# Binding a Cupin Protein, Side Chain by Side Chain

Our target was a quercetin dioxygenase-like cupin family protein.

Target sequence: MRRLLITTAVYAAFLLPAQAAETPLAAKSAKVTVVFDQALPNVPGKSMKGVLVEYGPGGFTPAHTHAHSAFIYATVLEGAIRSQVNDGPAKVYQKGENFSEKPGDRHAVSSNASDTEPAKLLAVFVVDTADTELTTLIK

Starting minibinder sequence: QTEEEKKIAIEIIDAIPGFSEEYKEKLKKAFLENDYDGFKVTFKSKKKAEEFKKKIIEEIKKENPDIEVEDYENGVLLEKGNVEVFILIIYQ

Predicted complex (target, then binder):
């Protein structure tokens, strides 16, 4: 009379994020609009493209590269942008400040620095006219 | 964003392993009330972030084969139908 059936429920342990956040940090990905696109008449085979990047509060763009030929000048039009190019320091850029990306650079961090206010960035590309895929997420 | 697309996003969120039910309910509420397509999670180390990413990929492929999974440097893209949910995985 000593058959005790011990049913051990083995639950898979879930790996919880270390932030222990009770509030999810959900957002909309950046709204990206080409606002200028002209072949450069004085530089054969190159185009200048103006790309407006709009972030809602908490918005982000996953790590990405740009078109292989692209040199990019980016300036903050509104709010504040957190940006990290390659393995350099992540910095917060205020309205009117700028940064650049050389051909082949990784844009490792691109996000709105605020969880409560919108932000805008104008990215100006000088790029081969034939190089039309401006952004690729890094696998 | 249609009602069907929101429904699919909720299904994707439900399939993600490694969150408490309270966290999932808050995340789903945010997606229902807003036109969101991603969220951020933060870890204290690169090792833990990589372990979490690996767990998502393995368990989604095993338990939810209808959800496509793509491995990216700083996150995971989950897709079903025309709906995408990006998980940005950050470490400090």
């Amino acid at each position: 009379m000593r058959r005790l059936l011990i049913t051990t429920a083995v639950y898979a342990a879930f790996l919880l994020p270390a932030q222990a956040a009770e509030t999810p940090l959900a957002a909309k990905s950046a709204k990206v609009t080409v606002v200028f696109d002209q072949a450069l008449p004085n530089v054969p085979g190159k185009s200048m493209k103006g790309v407006l990047v709009e972030y809602g509060p908490g918005g982000f763009t996953p790590a990405h590269t740009h078109a292989h030929s692209a040199f990019i000048y980016a300036t903050v039009l509104e709010g504040a942008i957190r940006s990290q190019v390659n393995d350099g320091p992540a910095k917060v850029y205020q309205k009117g400040e700028n940064f650049s990306e050389k051909p082949g650079d990784r844009h490792a961090v691109s996000s709105n620095a605020s969880d409560t206010e919108p932000a805008k960035l104008l990215a100006v590309f000088v790029v081969d006219t034939a190089d039309t895929e401006l952004t690729t997420l890094i696998k | 964003q249609t009602e069907e697309e929101k429904k699919i996003a909720i299904e994707i969120i439900d399939a993600i392993p490694g969150f408490s039910e309270e966290y999932k309910e808050k995340l789903k509420k945010a997606f229902l009330e807003n036109d969101y397509d991603g969220f951020k999670v933060t870890f204290k180390s690169k090792k833990k972030a990589e372990e979490f990413k690996k767990k998502i990929i393995e368990e989604i492929k095993k338990e939810n084969p209808d959800i496509e999974v793509e491995d990216y440097e700083n996150g995971v893209l989950l897709e079903k139908g025309n709906v995408e949910v990006f998980i940005l995985i950050i470490y400090q």

Every structure and binding change described here was predicted by a computer model, not observed in an experiment.

## The binder's loops and first strand

We begin with G to V at binder position 18, in a loop, and the predicted effect was positive. Glycine had only grazed target L15, L16 and P17, and valine made no lasting contact, so the benefit was probably indirect. While some contacts disappeared, binder F19, Y23 and L27 gained packing against target P24, T23 and A26, respectively. Perhaps a less flexible loop helped seat them. This variant became the parent, the design on which further substitutions were made.

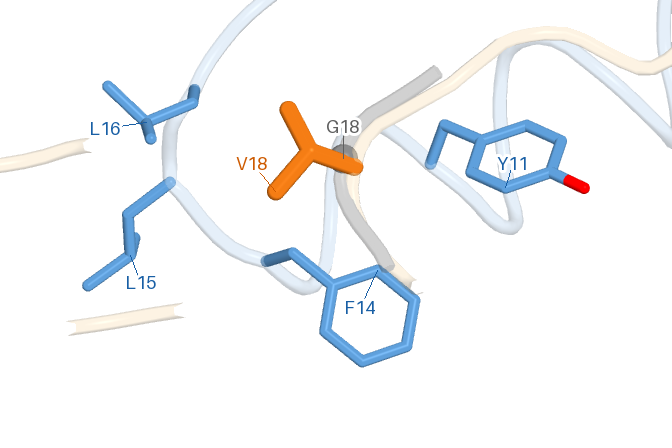
G to V at binder position 18, with the old side chain gray, the new one orange, and target Y11, F14, L15 and L16 blue. Throughout, dashed lines are the polar contacts of just the one model drawn; a bond that most other predictions lack is treated as absent in the text.

In the first strand, D to Y at position 37, K to L at 40 and V to A at 41 were together predicted to diminish binding greatly. The parent's D37 had hydrogen-bonded to target S29, its K40 had paired with target D115, and its V41 had rested on target P24. The variant had no reliable placement, and no single substitution could be blamed.

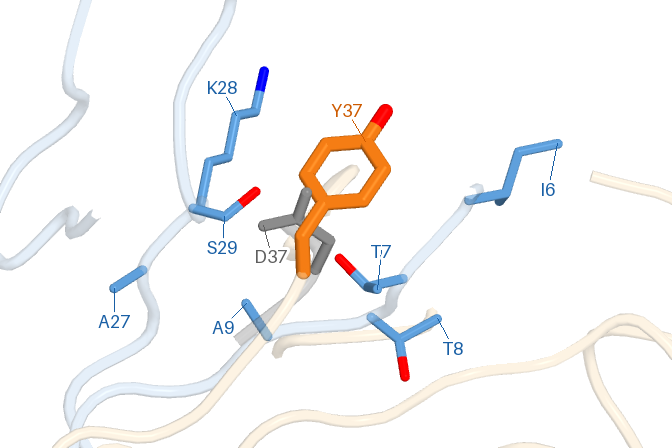
D to Y at binder position 37, with target residues including A27, K28 and S29.

What about E to D at loop position 73? The predicted effect was negative. Aspartate kept the salt bridge to target R106 but lost the packing and backbone hydrogen bond with target I138, and the binder shifted. The shorter side chain apparently could not serve both partners.

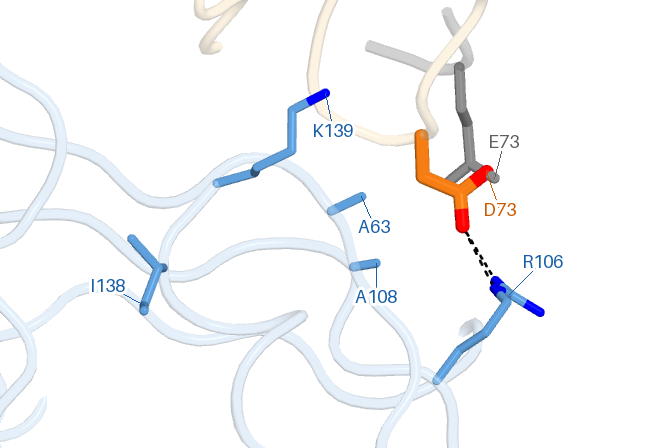
E to D at binder position 73, with target R106, I138 and K139.

Back in the first strand, K to E at position 40 had a strongly negative predicted effect. The backbone hydrogen bond to target L25 survived, but the bond to target G58 and the salt bridge to target D115 vanished as the binder moved. Placing one acid near another was the likely problem.

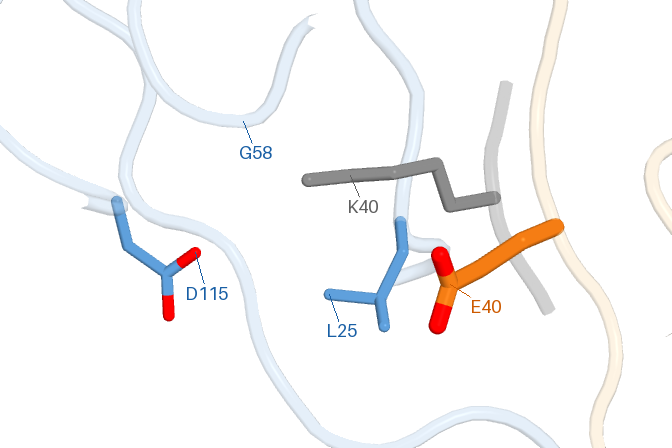
K to E at binder position 40, with target L25, G58 and D115.

## The second helix and the surrounding sheet and loops

L to K at position 27, in the second helix, was predicted to diminish binding sharply. Leucine had lain against target P24 and A26, and with lysine the binder could not be placed confidently. This nonpolar patch probably offered a charge nothing in exchange for its lost water.

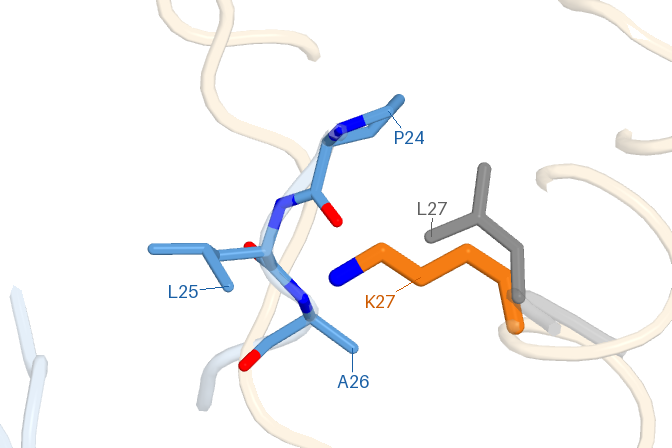
L to K at binder position 27, overlaid on the parent's pose, with target P24, L25 and A26.

The next variant combined E to Y at helix position 21, D to H at 71 in the second strand and L to V at 88 in the fourth. Its predicted effect was strongly negative. Position 21 had no stable contact either way, position 71 lost a faint touch on target K139, and valine still reached target F60. The binder shifted, however, bringing its E73 near the like charge of target D87, which may have contributed.

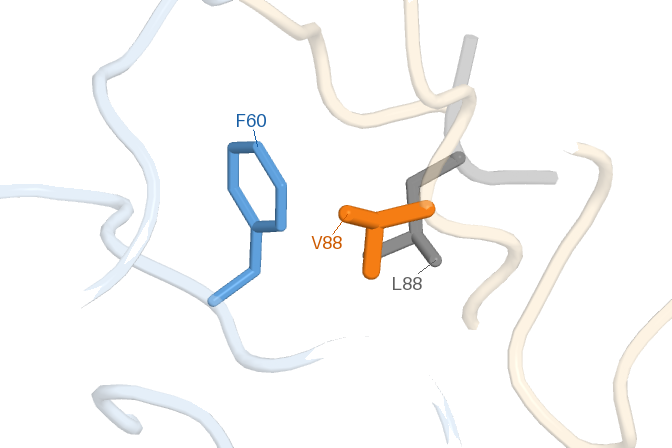
L to V at binder position 88, with target F60.

With P to N at loop position 17, the predicted effect was essentially neutral. Neither residue engaged the target steadily, and although binder N74 picked up packing on target P62, the parent was kept.

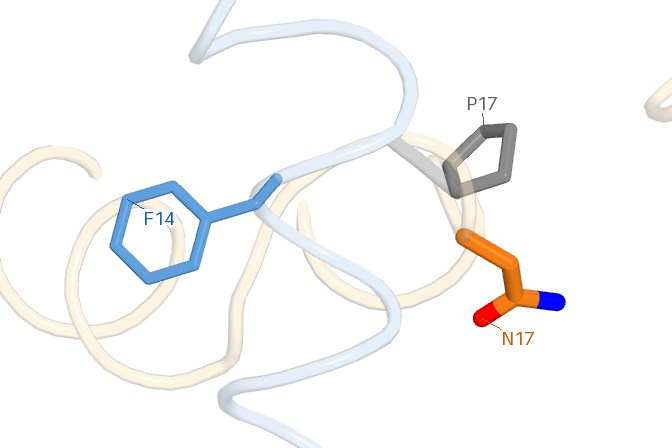
P to N at binder position 17, with target F14.

Now take D to E at loop position 35, with G to S at 38 and D to E at 71 in the strands. This was predicted to diminish binding greatly. Position 35 lost its salt bridge and hydrogen bond to target K28, while position 71 still only brushed target K139. Serine kept the backbone bond to target A27 and added packing on target F60, but the binder shifted and its second helix lost contact with target T23 and A26. The lost bridge or crowding at 38 could each have mattered.

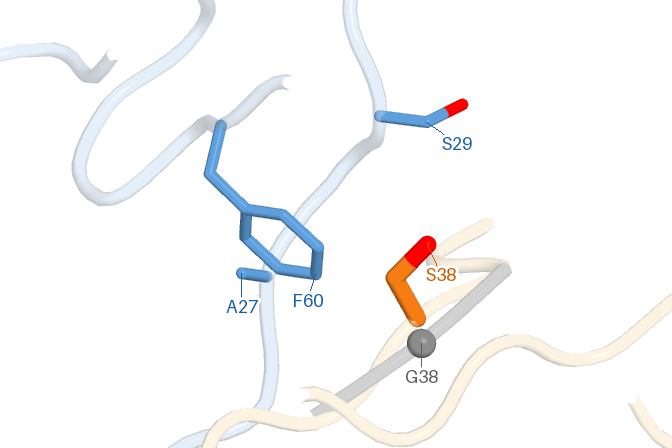
G to S at binder position 38, with target A27, S29 and F60.

For D to L at position 37 alone, the predicted effect was strongly negative. Aspartate had made a backbone bond to target A27 and hydrogen-bonded to both the backbone and side chain of target S29. Leucine is similarly branched, but its side chain cannot hydrogen-bond, which may explain why no dependable complex emerged.

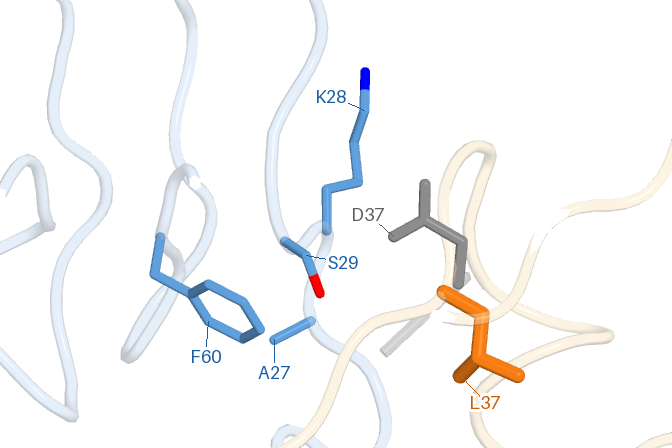
D to L at binder position 37, with target A27, K28, S29 and F60.

E to T at position 21, D to Q at 37 and K to F at 40 were jointly predicted to diminish binding severely. The binder's placement became uncertain. Its E21 had lacked a steady partner, so I would suspect the polar links from 37 and 40 to target S29 and D115, though this variant could not separate them.

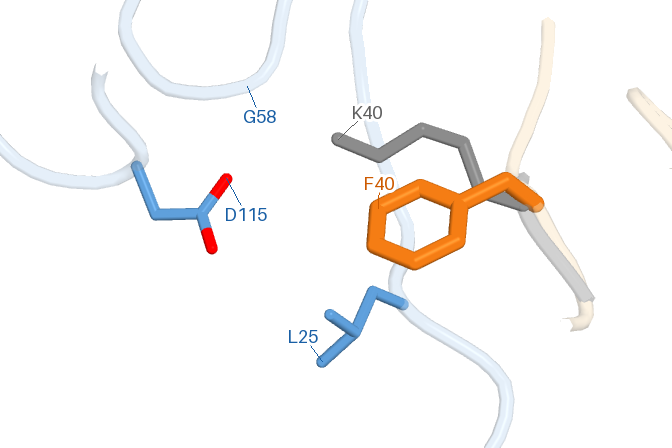
K to F at binder position 40, overlaid on the parent's pose, with target L25, G58 and D115.

## The target's C-terminus and nonpolar patches

In the second strand, E to A at position 70 had a large negative predicted effect. Glutamate had packed and formed a salt bridge with target K139, and alanine did neither. Binder F19, Y23 and L27 also lost contacts, so the bridge need not have been the whole explanation.

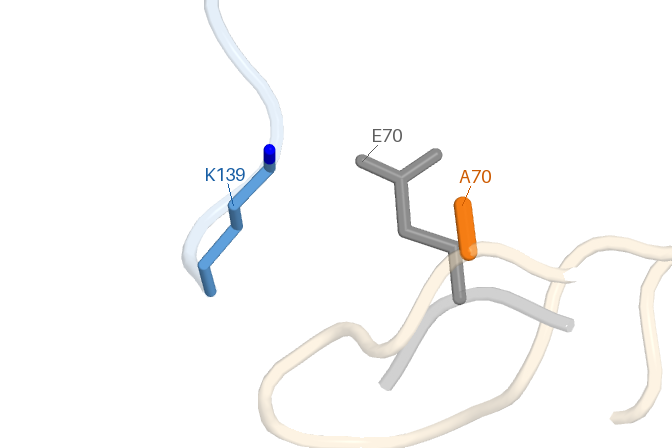
E to A at binder position 70, with target K139.

And L to W at helix position 27? It was predicted to diminish binding greatly. Tryptophan still met target P24, but both it and binder F31 lost target A26, and binder K40 lost its bond to target G58. Taken with the lysine result, this suggested that the site needed the proper size as well as nonpolar character.

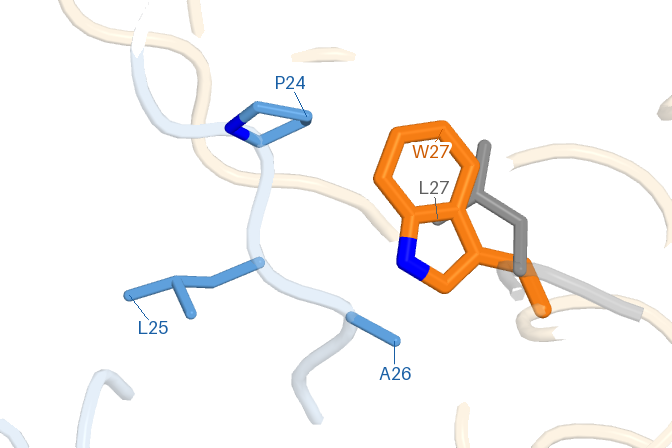
L to W at binder position 27, with target P24, L25 and A26.

Then came K to F at position 55 in the third helix, E to D at 70 and D to E at 71. Together they were predicted to boost binding, and this variant became the parent. The contacts did not explain why. Position 55 lost its light touch on target F14 and L15, position 70 lost its bridge to target K139, and position 71 still only skimmed that lysine. No one substitution could take credit, but the bridge was evidently dispensable in this combination.

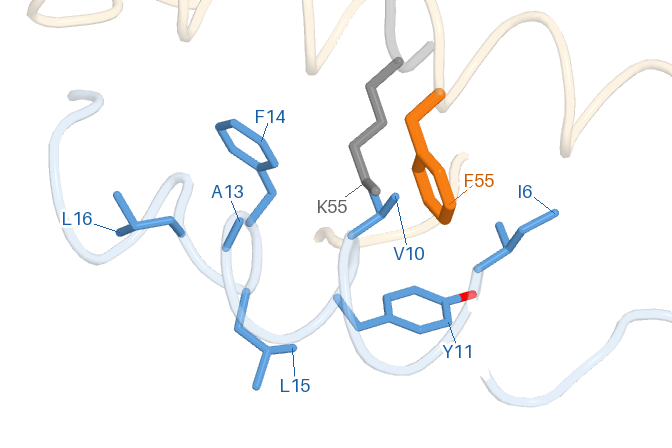
K to F at binder position 55, with target residues including F14, L15 and L16.

Against this new parent, L to W at strand position 88 had a negative predicted effect. Tryptophan kept contact with target F60 and also reached target S111. But the binder moved, and its F19, Y23 and L27 lost packing on target P24, T23 and A26. Extra bulk here seemed to cost fit elsewhere.

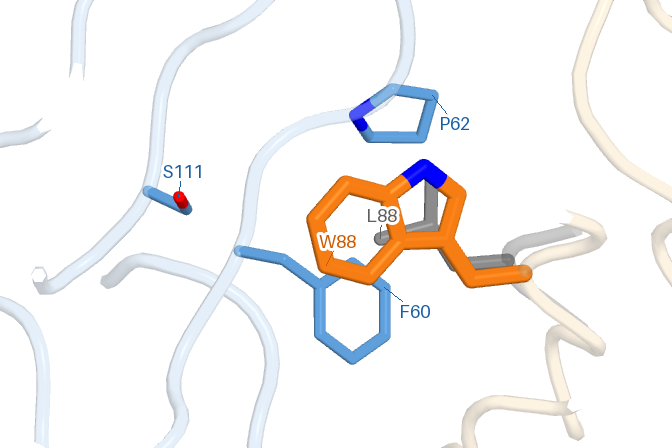
L to W at binder position 88, with target F60, P62 and S111.

## Around the aromatic side chains

F to M at helix position 31, with Y to F at 36 and E to R at 73 in the loops, was predicted to diminish binding sharply. In the parent, both rings had touched target A26, with the tyrosine also covering target A27 and K28. No trustworthy pose remained. Arginine might have repelled target R106, the glutamate's former partner, but that effect was not isolated.

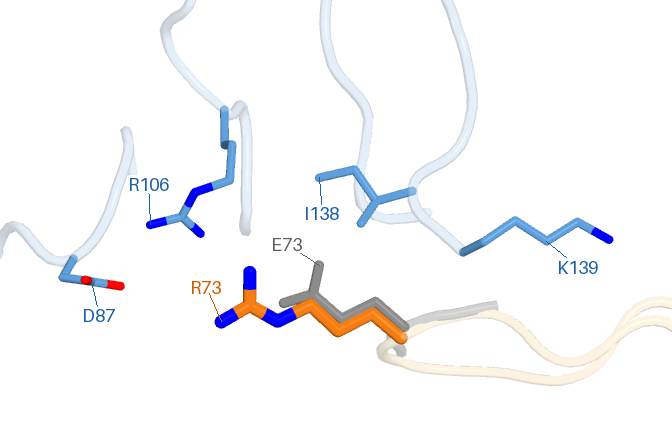
E to R at binder position 73, with target D87, R106, I138 and K139.

For K to V at position 48 and E to W at 51 in the third helix, plus F to I at 86 in the fourth strand, the predicted effect was strongly negative. Of these, only binder F86 had made steady contacts, with target F60 and P62. Losing that ring was a plausible cause, but the modelled complex was too uncertain to tell.

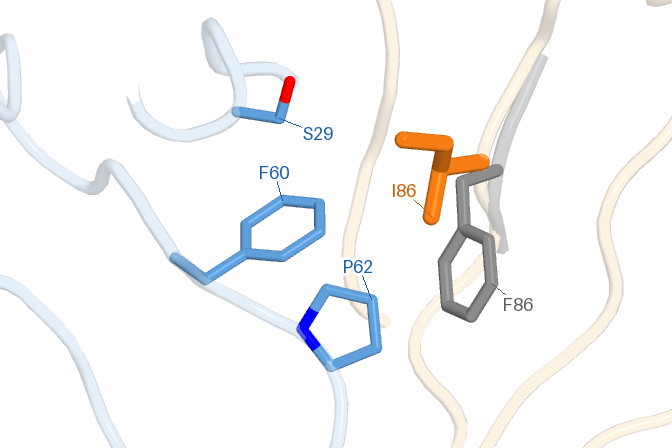
F to I at binder position 86, with target S29, F60 and P62.

Another variant joined F to V at position 31 with V to Q at 41 and T to W at 42 in the first strand. It was predicted to diminish binding greatly. The original residues had packed on target A26, P24 and E22, respectively, with the threonine adding a backbone bond. The binder found no convincing position, perhaps because so much of its surface along that stretch had changed.

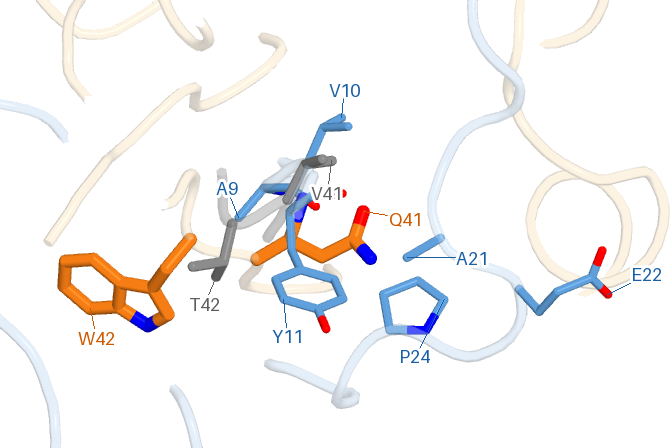
T to W at binder position 42 and V to Q at 41, with target residues including A21, E22 and P24.

V to L at position 18, Y to L at helix position 23 and E to L at 73 had a negative predicted effect. Binder L18 gained packing on target F14, whereas binder L23 kept target P24 but lost T23. Binder L73 held on to target I138 but could not form a salt bridge with target R106. The losses presumably outweighed the gain.

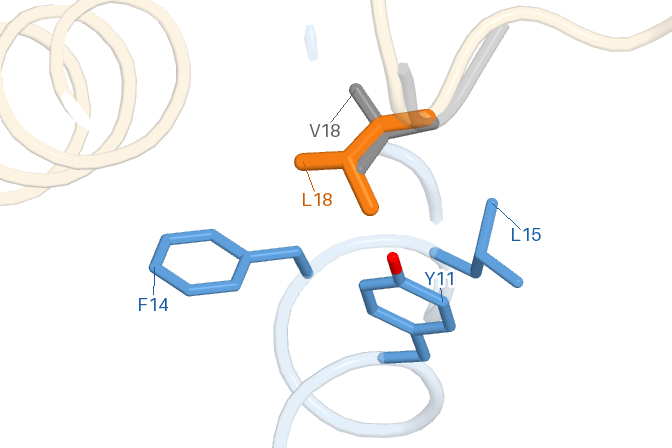
V to L at binder position 18, with target Y11, F14 and L15.

L to R at position 88 was predicted to diminish binding severely. Leucine had sat against target F60, and with arginine there was no credible placement. A long, charged side chain probably fitted that nonpolar surface poorly.

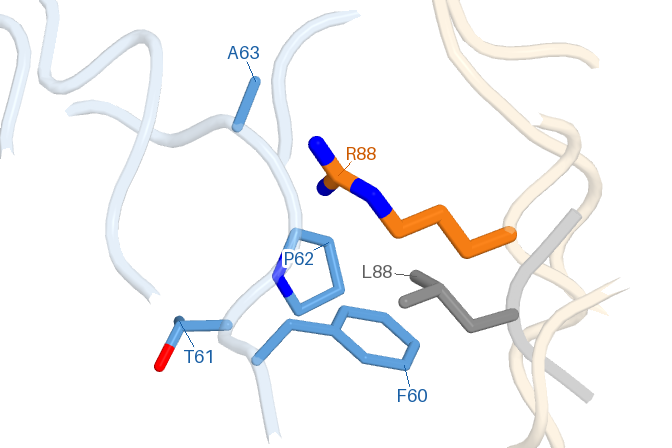
L to R at binder position 88, with target F60, T61, P62 and A63.

## The interface as a whole

The best design carried G to V at position 18, K to F at 55, E to D at 70 and D to E at 71. Relative to the start, their combined predicted effect was strongly positive, and the interface was modelled with confidence.

Final sequence: QTEEEKKIAIEIIDAIPVFSEEYKEKLKKAFLENDYDGFKVTFKSKKKAEEFKKFIIEEIKKENPDIEVDEYENGVLLEKGNVEVFILIIYQ

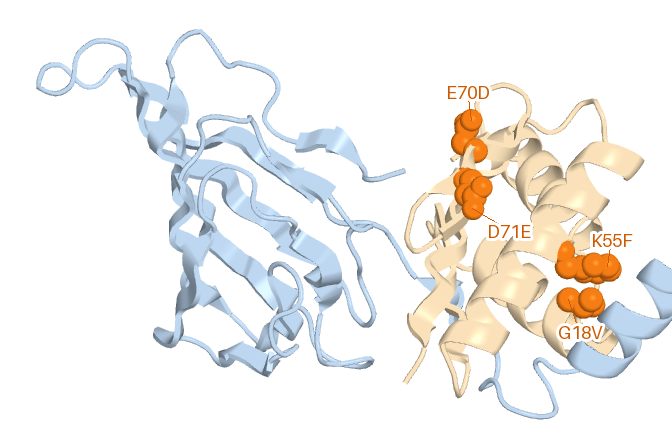
The final complex, with the target pale blue, the binder pale orange and side chains that differ from the start as orange spheres.

So what did this target want? The predictions favored a binder strand whose backbone paired with target E22, L25 and A27. On that strand they favored aspartate at 37 to hydrogen-bond with target S29, and lysine at 40 to reach target G58 and D115. At binder position 73 they favored glutamate, which engaged both target R106 and I138.

For packing, they preferred medium-sized nonpolar side chains: leucine at 27 against target P24 and A26, and leucine at 88 against target F60. Valine was preferred over glycine at 18, despite having no steady contact. Binder Y23, F31, D35, Y36, G38, V41, T42 and F86 also looked worth keeping, though they were changed only in combinations.

The predictions argued against removing or reversing the charges at binder positions 37, 40 and 73, shortening 73, and putting charge or a bulky ring at 27 or 88.